Scientist: The target is the tRNA-binding domain of methionine--tRNA ligase from Protochlamydia amoebophila.

Target sequence: DFRKLDLRVGKIIQANPVPKSKKLFQLLVDIGIEKRIVVAGVAEFYKVEDLIGKNVVVVANLKPANLMGVTSQGMLLAAKGEGNLKLISIEDVAPGSLVS

Starting minibinder: MTLREAVRRGYVSDLLAALPEDGDGGDDVLSQEASPRDAVEEGGDDVYAVPITTTYARNGDEDNLYSEESSATVSREAYEALKDSAAFVLVLR

Here is the predicted structure of the unmutated complex.
């Protein structure tokens, strides 16, 4: 099944730990046309303070998923290497800007 | 080419378009990791198979994970743009 993913710049405007989870943050992400809840397993690499205001790349056309009781409306892009994980950030563009 | 630029040019989007949406039984995808540096040329000089690991959460449980291996076929141009990048991880849910 071939489907072109919708990649957009989003700004994280809220981040909270997911209850009973050691790894997940529930993020509120502004993608321009709306704000979405995105669940992301980045708690081992980022603090809330490091996430608020950060521009990220959101995969915006996925089916919603439920993880640890929270419905997630997207995924984030990250790079992984050498035991670390870094969210991909694109600066100097407005939230909601198309990446592709 | 930097990873950021590859994203802006659509090479990452082309790679991600080949990824599976759901696992067996409808389990949710927790993450998908593409490893462009480990790609293998296939079918002639114009296509490369990039290894993909997809990790699922059984019943949405972060402590009940399993993975499947697959590949995504990309053009030589996309491979050349991405091959020096770190492995991609889609951090989902």
């Amino acid at each position: 099944d071939f489907r072109k993913l919708d990649l957009r710049v989003g700004k994280i405007i809220q981040a909270n730990p997911v209850p009973k989870s050691k790894k997940l943050f529930q993020l509120l992400v502004d993608i321009g046309i709306e704000k979405r809840i995105v669940v992301a397993g980045v708690a081992e690499f980022y603090k809330v303070e490091d996430l608020i205001g950060k521009n990220v790349v959101v995969v915006a056309n996925l089916k919603p998923a439920n993880l640890m009781g929270v419905t997630s409306q997207g995924m984030l892009l990250a790079a992984k290497g050498e035991g670390n994980l870094k969210l991909i950030s694109i600066e100097d563009v407005a939230p909601g800007s198309l990446v592709s | 080419m930097t990873l950021r630029e590859a994203v802006r040019r659509g090479y990452v989007s082309d790679l991600l378009a080949a990824l599976p949406e759901d696992g067996d039984g409808g389990d949710d995808v927790l993450s998908q990791e593409a490893s462009p540096r480990d790609a293998v040329e296939e079918g002639g000089d114009d296509v490369y198979a990039v290894p993909i690991t997809t990790t699922y959460a059984r019943n949405g449980d972060e402590d009940n994970l399993y993975s499947e291996e697959s590949s995504a076929t990309v053009s030589r141009e996309a491979y050349e743009a991405l091959k020096d990048s770190a492995a991609f991880v889609l951090v989902l849910r």

Colleague: All structures and outcomes here are predicted by a computational model, not measured in an assay.

Scientist: What does L30F do in the binder?

Colleague: The modelled interface improves. In the binder's first strand, L30 only grazes target L67, whereas F30 rests against target L24. The larger ring probably reaches nonpolar surface that leucine leaves uncovered. Binder R8 loses a hydrogen bond to the backbone of target E91, but the mutant still becomes the parent sequence, the design on which changes are made and judged.

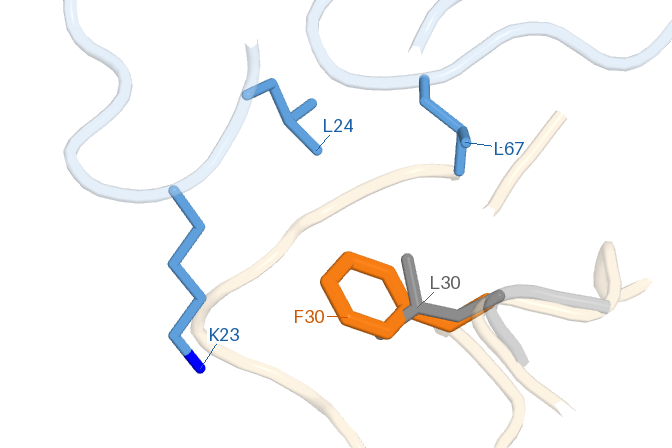
Binder change L30F, with the old side chain gray, the new one orange, and target K23, L24 and L67 blue. Throughout, dashed lines are the polar contacts of just the one model drawn; the description keeps to bonds found in a majority of the models.

Scientist: What about V91I?

Colleague: Predicted affinity stays about the same. On the binder's fourth strand, either side chain makes only glancing contact with target M75 and L76. The extra carbon seems to find nothing useful to fill, so V91 stays.

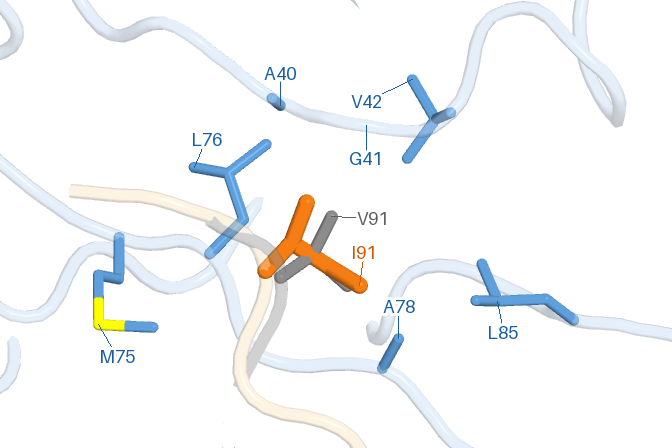
Binder change V91I, with target residues including M75, L76 and L85.

Scientist: How does E62Y fare?

Colleague: It is disfavored by the calculation. E62, in a binder loop, hydrogen-bonds to target S21 and the backbone of K22, and lies against S21, K23 and M68. Tyrosine keeps M68 and reaches target L24 and L67, but gives up those hydrogen bonds. Elsewhere, binder F30 gains contact with target G41, while binder E21, D22 and D28 lose interactions with target R3, K63 and A65, respectively. The new packing apparently cannot repay these losses, and the change is dropped.

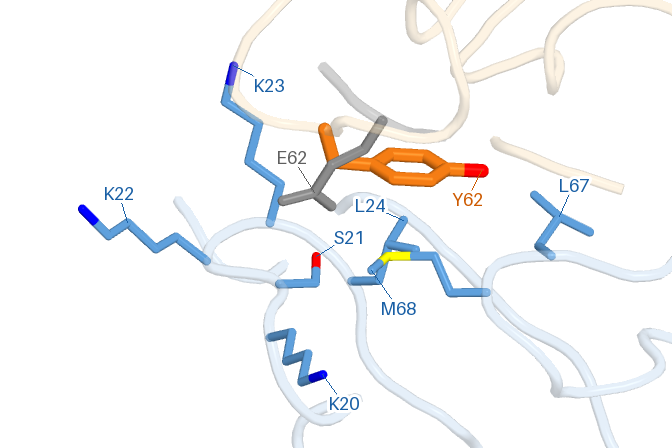
Binder change E62Y, with target K20 through L24, L67 and M68.

Scientist: And R4G together with E62H?

Colleague: The modelled interface deteriorates sharply. In the binder's first helix, R4 hydrogen-bonds to the backbone of target S89, while glycine makes no lasting contact and generally destabilizes helices. H62 retains only target M68, losing S21, K22 and K23. Binder D28 also loses its hydrogen bond to the backbone of target N66. Either change could be responsible, and neither is kept.

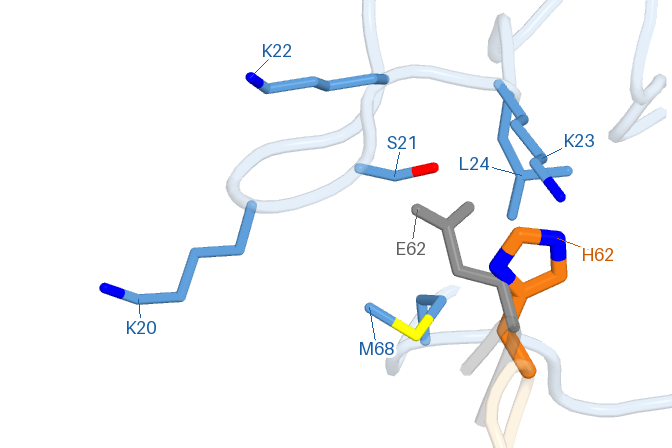
Binder change E62H, with target K20 through L24 and M68.

Scientist: What happens with F88W and L92R?

Colleague: The pair is expected to reduce affinity. Both sit on the binder's fourth strand, where F88 skims target A78 and L92 skims G41, M75 and L76. In the mutant, W88 settles against target L77 and R92 against M75. Binder V12 and E33 gain packing with target L77 and K80, respectively, while binder V7 parts from target I88. These contacts do not readily explain the result, though placing a charge beside nonpolar surface may be costly. The parent sequence stands.

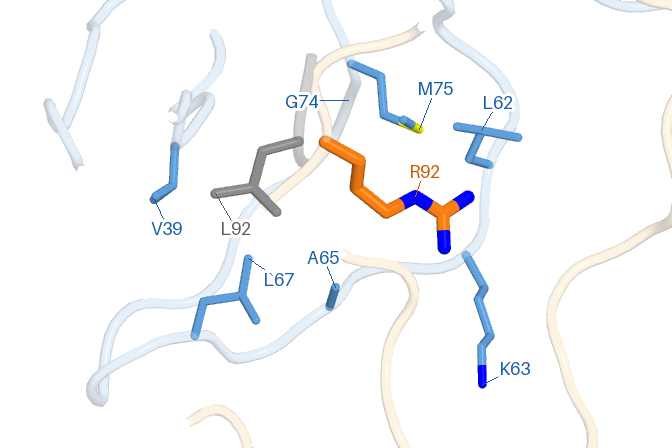
Binder change L92R, with target residues including V39, L67 and M75.

Scientist: What does the mutant E62K give?

Colleague: It is strongly disfavored by the calculation. The model cannot place this binder reliably, so there are no new contacts to interpret. Lysine reverses the charge of a side chain that accepts hydrogen bonds beside target K20, K22 and K23, making repulsion a plausible cause. E62 is retained.

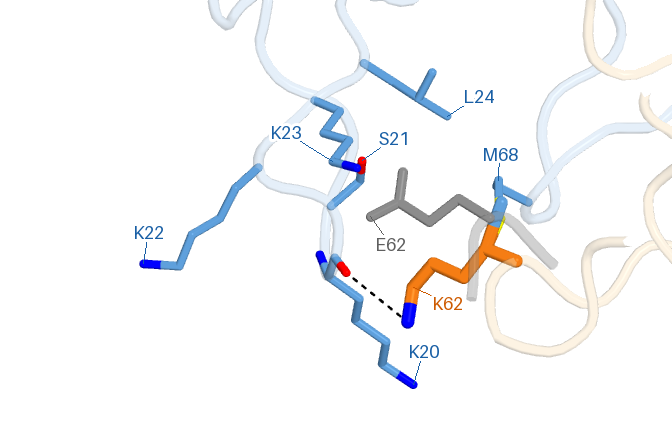
Binder change E62K, with target residues including S21, K22, K23 and M68.

Scientist: And A57K?

Colleague: A large drop in affinity is predicted. A57, on the binder's second strand, lightly brushes target L67, and the mutant has no dependable modelled binding position. A long, charged side chain may fit poorly beside that leucine, but this is only an inference. Alanine stays.

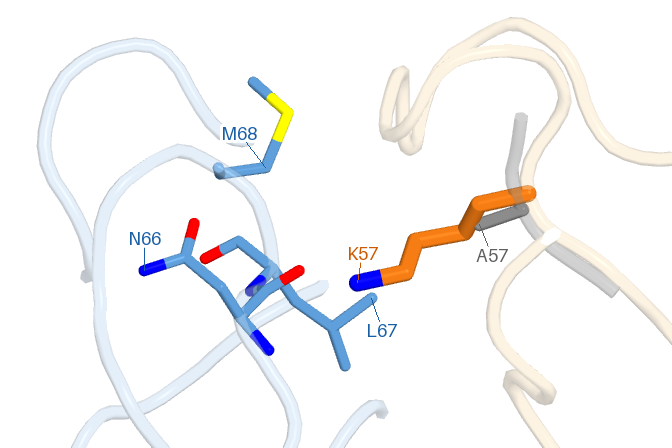
Binder change A57K, overlaid on the parent sequence's pose, with target N66, L67 and M68.

Scientist: How about L3I with E33W?

Colleague: The calculation shows no real preference. In the binder's first helix, L3 contacts target A79 and I88, and isoleucine keeps only I88. In the first strand, E33 trades its salt bridge with target K80 for tryptophan packing against K80 and L85. The bridge from binder D22 to target K63 also disappears. The new packing may offset the losses, and neither change is carried forward.

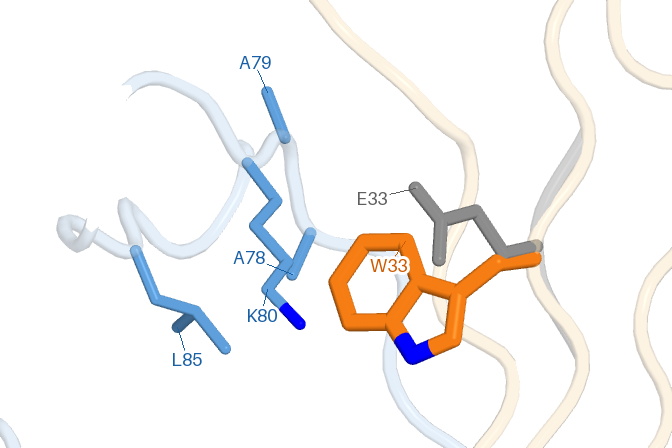
Binder change E33W, with target A78, A79, K80 and L85.

Scientist: What comes of L3D and D63N?

Colleague: Expected affinity is essentially unchanged. D3 has only marginal contact with target A79 and I88, where leucine sits snugly. In a binder loop, D63 grazes target K22, while N63 has no stable partner. Binder R93 gains a backbone hydrogen bond with target V39 and contact with S72, and binder D22 again loses its bridge to target K63. L3 therefore looks dispensable, although compensation could hide a cost. The parent sequence stays as it is.

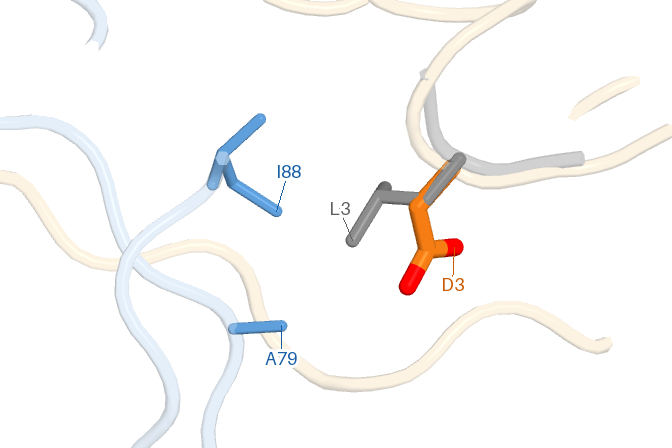
Binder change L3D, with target A79 and I88.

Scientist: And D22E with Q32H?

Colleague: This mutant is favored by the calculation. In a binder loop, E22 preserves the salt bridge that D22 makes with target K63, using a longer side chain. On the first strand, Q32 has no steady partner, whereas H32 lies against target M75. Binder V7 loses contact with target I88, and binder E21 its bridge to target R3. A ring meeting methionine is a plausible source of the gain, but neither change is seen alone. Both join F30 in the parent sequence.

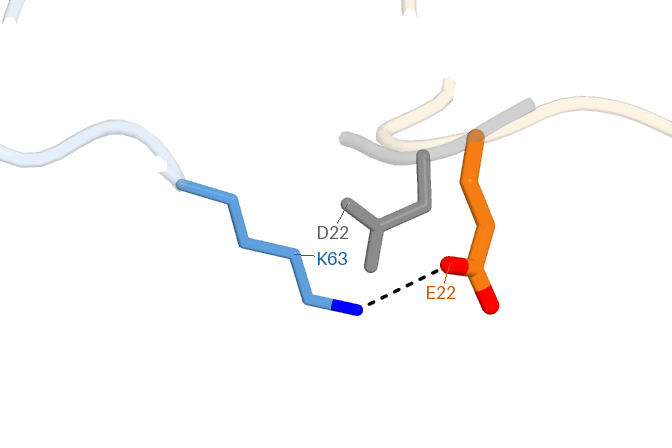
Binder change D22E, with target K63.

Scientist: What does F88L do?

Colleague: The modelled interface holds level. In the current parent sequence, F88 leans on target K80 and shares a backbone hydrogen bond with it, and leucine does both too. Binder E21 also regains its bridge to target R3. The aromatic ring seems unnecessary for this strand pairing, but with no clear gain, F88 remains.

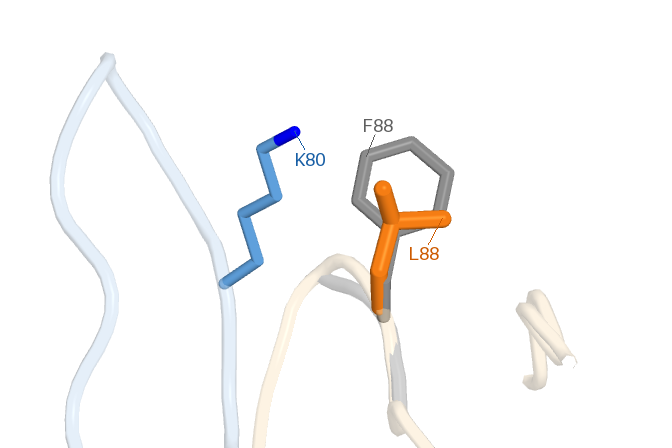
Binder change F88L, with target K80.

Scientist: How do E21R and E62R fare together?

Colleague: They are expected to reduce affinity greatly. In a binder loop, E21 only brushes target K63, while R21 hydrogen-bonds to the backbone of target R3. R62 keeps target M68 but loses S21, K22 and K23. Binder L16, D28 and F30 also lose interactions with target L77, N66 and L24, respectively. Both reversals put positive charge near basic target residues, which probably hurts, though their shares cannot be separated. Both are discarded.

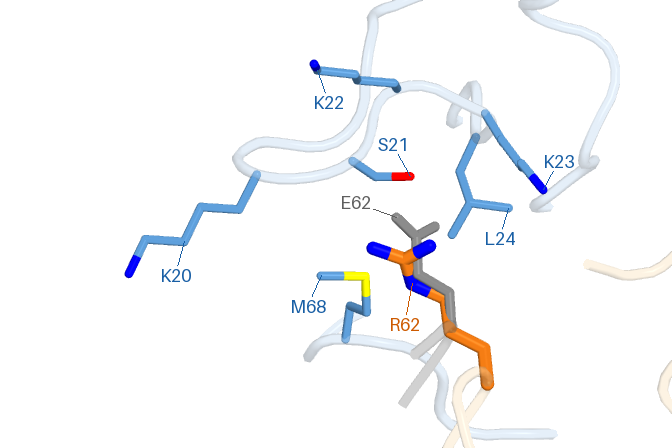
Binder change E62R, with target K20 through L24 and M68.

Scientist: And E21D alone?

Colleague: It is neither favored nor disfavored by the calculation. D21 forms a salt bridge with target R3 in place of glutamate's faint contact with K63. Surface salt bridges often yield little because water already solvates both charges well, which may apply here. E21 stays.

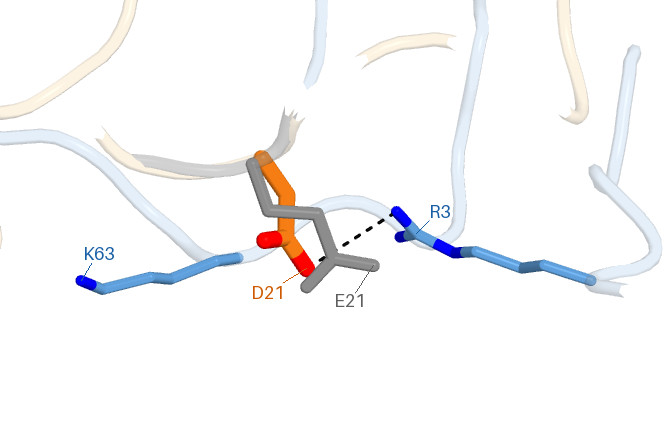
Binder change E21D, with target R3 and K63.

Scientist: What about S13N?

Colleague: That change is expected to enhance affinity. In the binder's second helix, S13 makes no persistent contact, while the longer asparagine reaches target L5. Binder E21 also gains packing and a salt bridge with target R3. Since that bridge appears with F88L without a clear benefit, the L5 contact seems the likelier explanation. N13 enters the parent sequence.

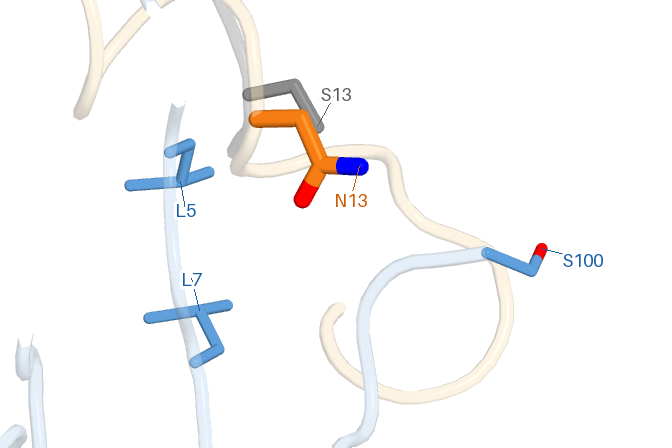
Binder change S13N, with target L5, L7 and S100.

Scientist: What happens with D28Q and L90Y?

Colleague: The modelled interface deteriorates, although both positions keep their partners. In a binder loop, Q28 still touches target A65 and hydrogen-bonds to the backbone of N66. On the fourth strand, Y90 still pairs with the backbone of target A78 and sits against A78, K80 and L85. Elsewhere, binder F30 gains target K23, but binder V29 loses target M75 and binder E33 its bridge to target K80. The larger side chains may disturb their surroundings, with neither clearly to blame. The pair is not kept.

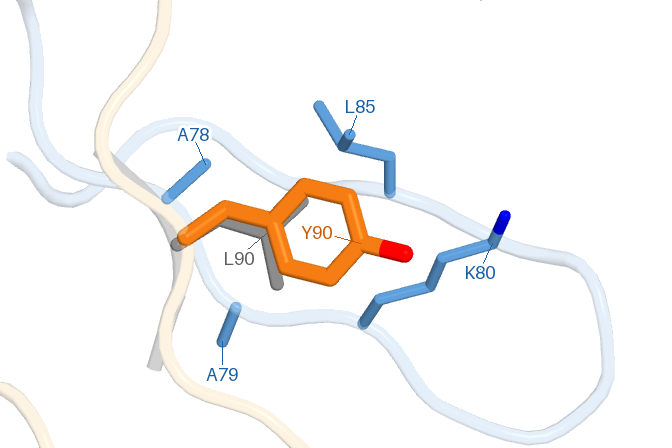
Binder change L90Y, with target A78, A79, K80 and L85.

Scientist: And E62K on the present parent sequence?

Colleague: The calculation disfavors it heavily. This time there are contacts to read: K62 touches target M68 but lacks glutamate's hydrogen bonds to S21 and the K22 backbone, and its packing with S21 and K23. The backbone of binder G26 gains a hydrogen bond to target K63, while binder V29 loses target M75 and binder E33 its bridge to target K80. This fits a lysine-rich target loop preferring an acidic partner, and E62 stays.

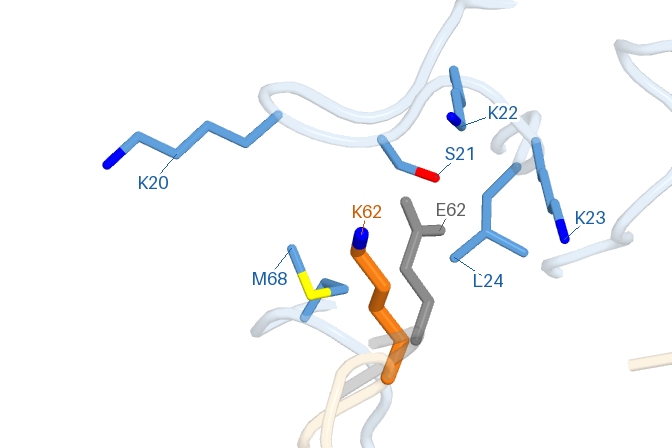
Binder change E62K, with target K20 through L24 and M68.

Scientist: Which design comes out best overall?

Colleague: The one carrying S13N, D22E, L30F and Q32H, which the calculation favors over the start by a wide margin, with a confidently predicted interface.

Final sequence: MTLREAVRRGYVNDLLAALPEEGDGGDDVFSHEASPRDAVEEGGDDVYAVPITTTYARNGDEDNLYSEESSATVSREAYEALKDSAAFVLVLR

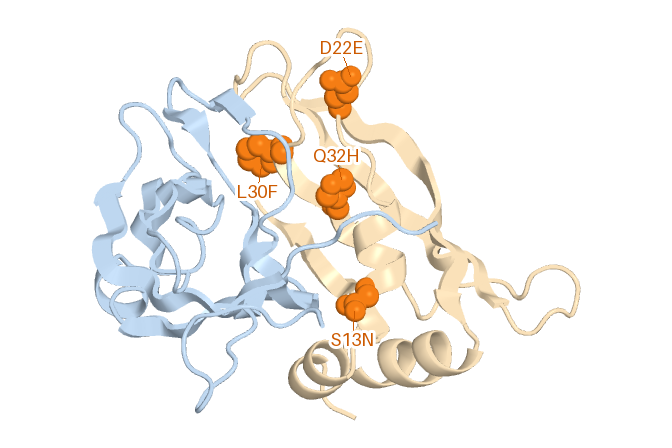
The whole final complex, with the target pale blue, the binder pale orange and side chains that differ from the start as orange spheres.

Scientist: So what does this target want from a binder?

Colleague: The predictions most clearly favor glutamate at binder position 62, accepting hydrogen bonds from target S21 and the K22 backbone. Every mutant with tyrosine, histidine, lysine or arginine there is disfavored, though histidine and arginine come with other changes.

They also favor side chains that reach nonpolar target surface: an aromatic F30 against L24 and L67, N13 against L5, and H32 against M75, the last seen only alongside an acidic E22 facing target K63. In the final model, binder F88, L90 and L92 pair through their backbones with target K80, A78 and L76, a register shifted by one residue from the start, and offer hydrophobic side chains. Binder D28 holds the backbone of target N66, while binder V7 and L16 cover target L77.

Binder positions 3, 21, 33, 63, 88 and 91 tolerate some substitutions without predicted gain, and an added salt bridge is not enough in itself. The predictions argue against the pairs F88W with L92R and D28Q with L90Y, and most strongly against lysine at binder position 57 or positive charge at 62.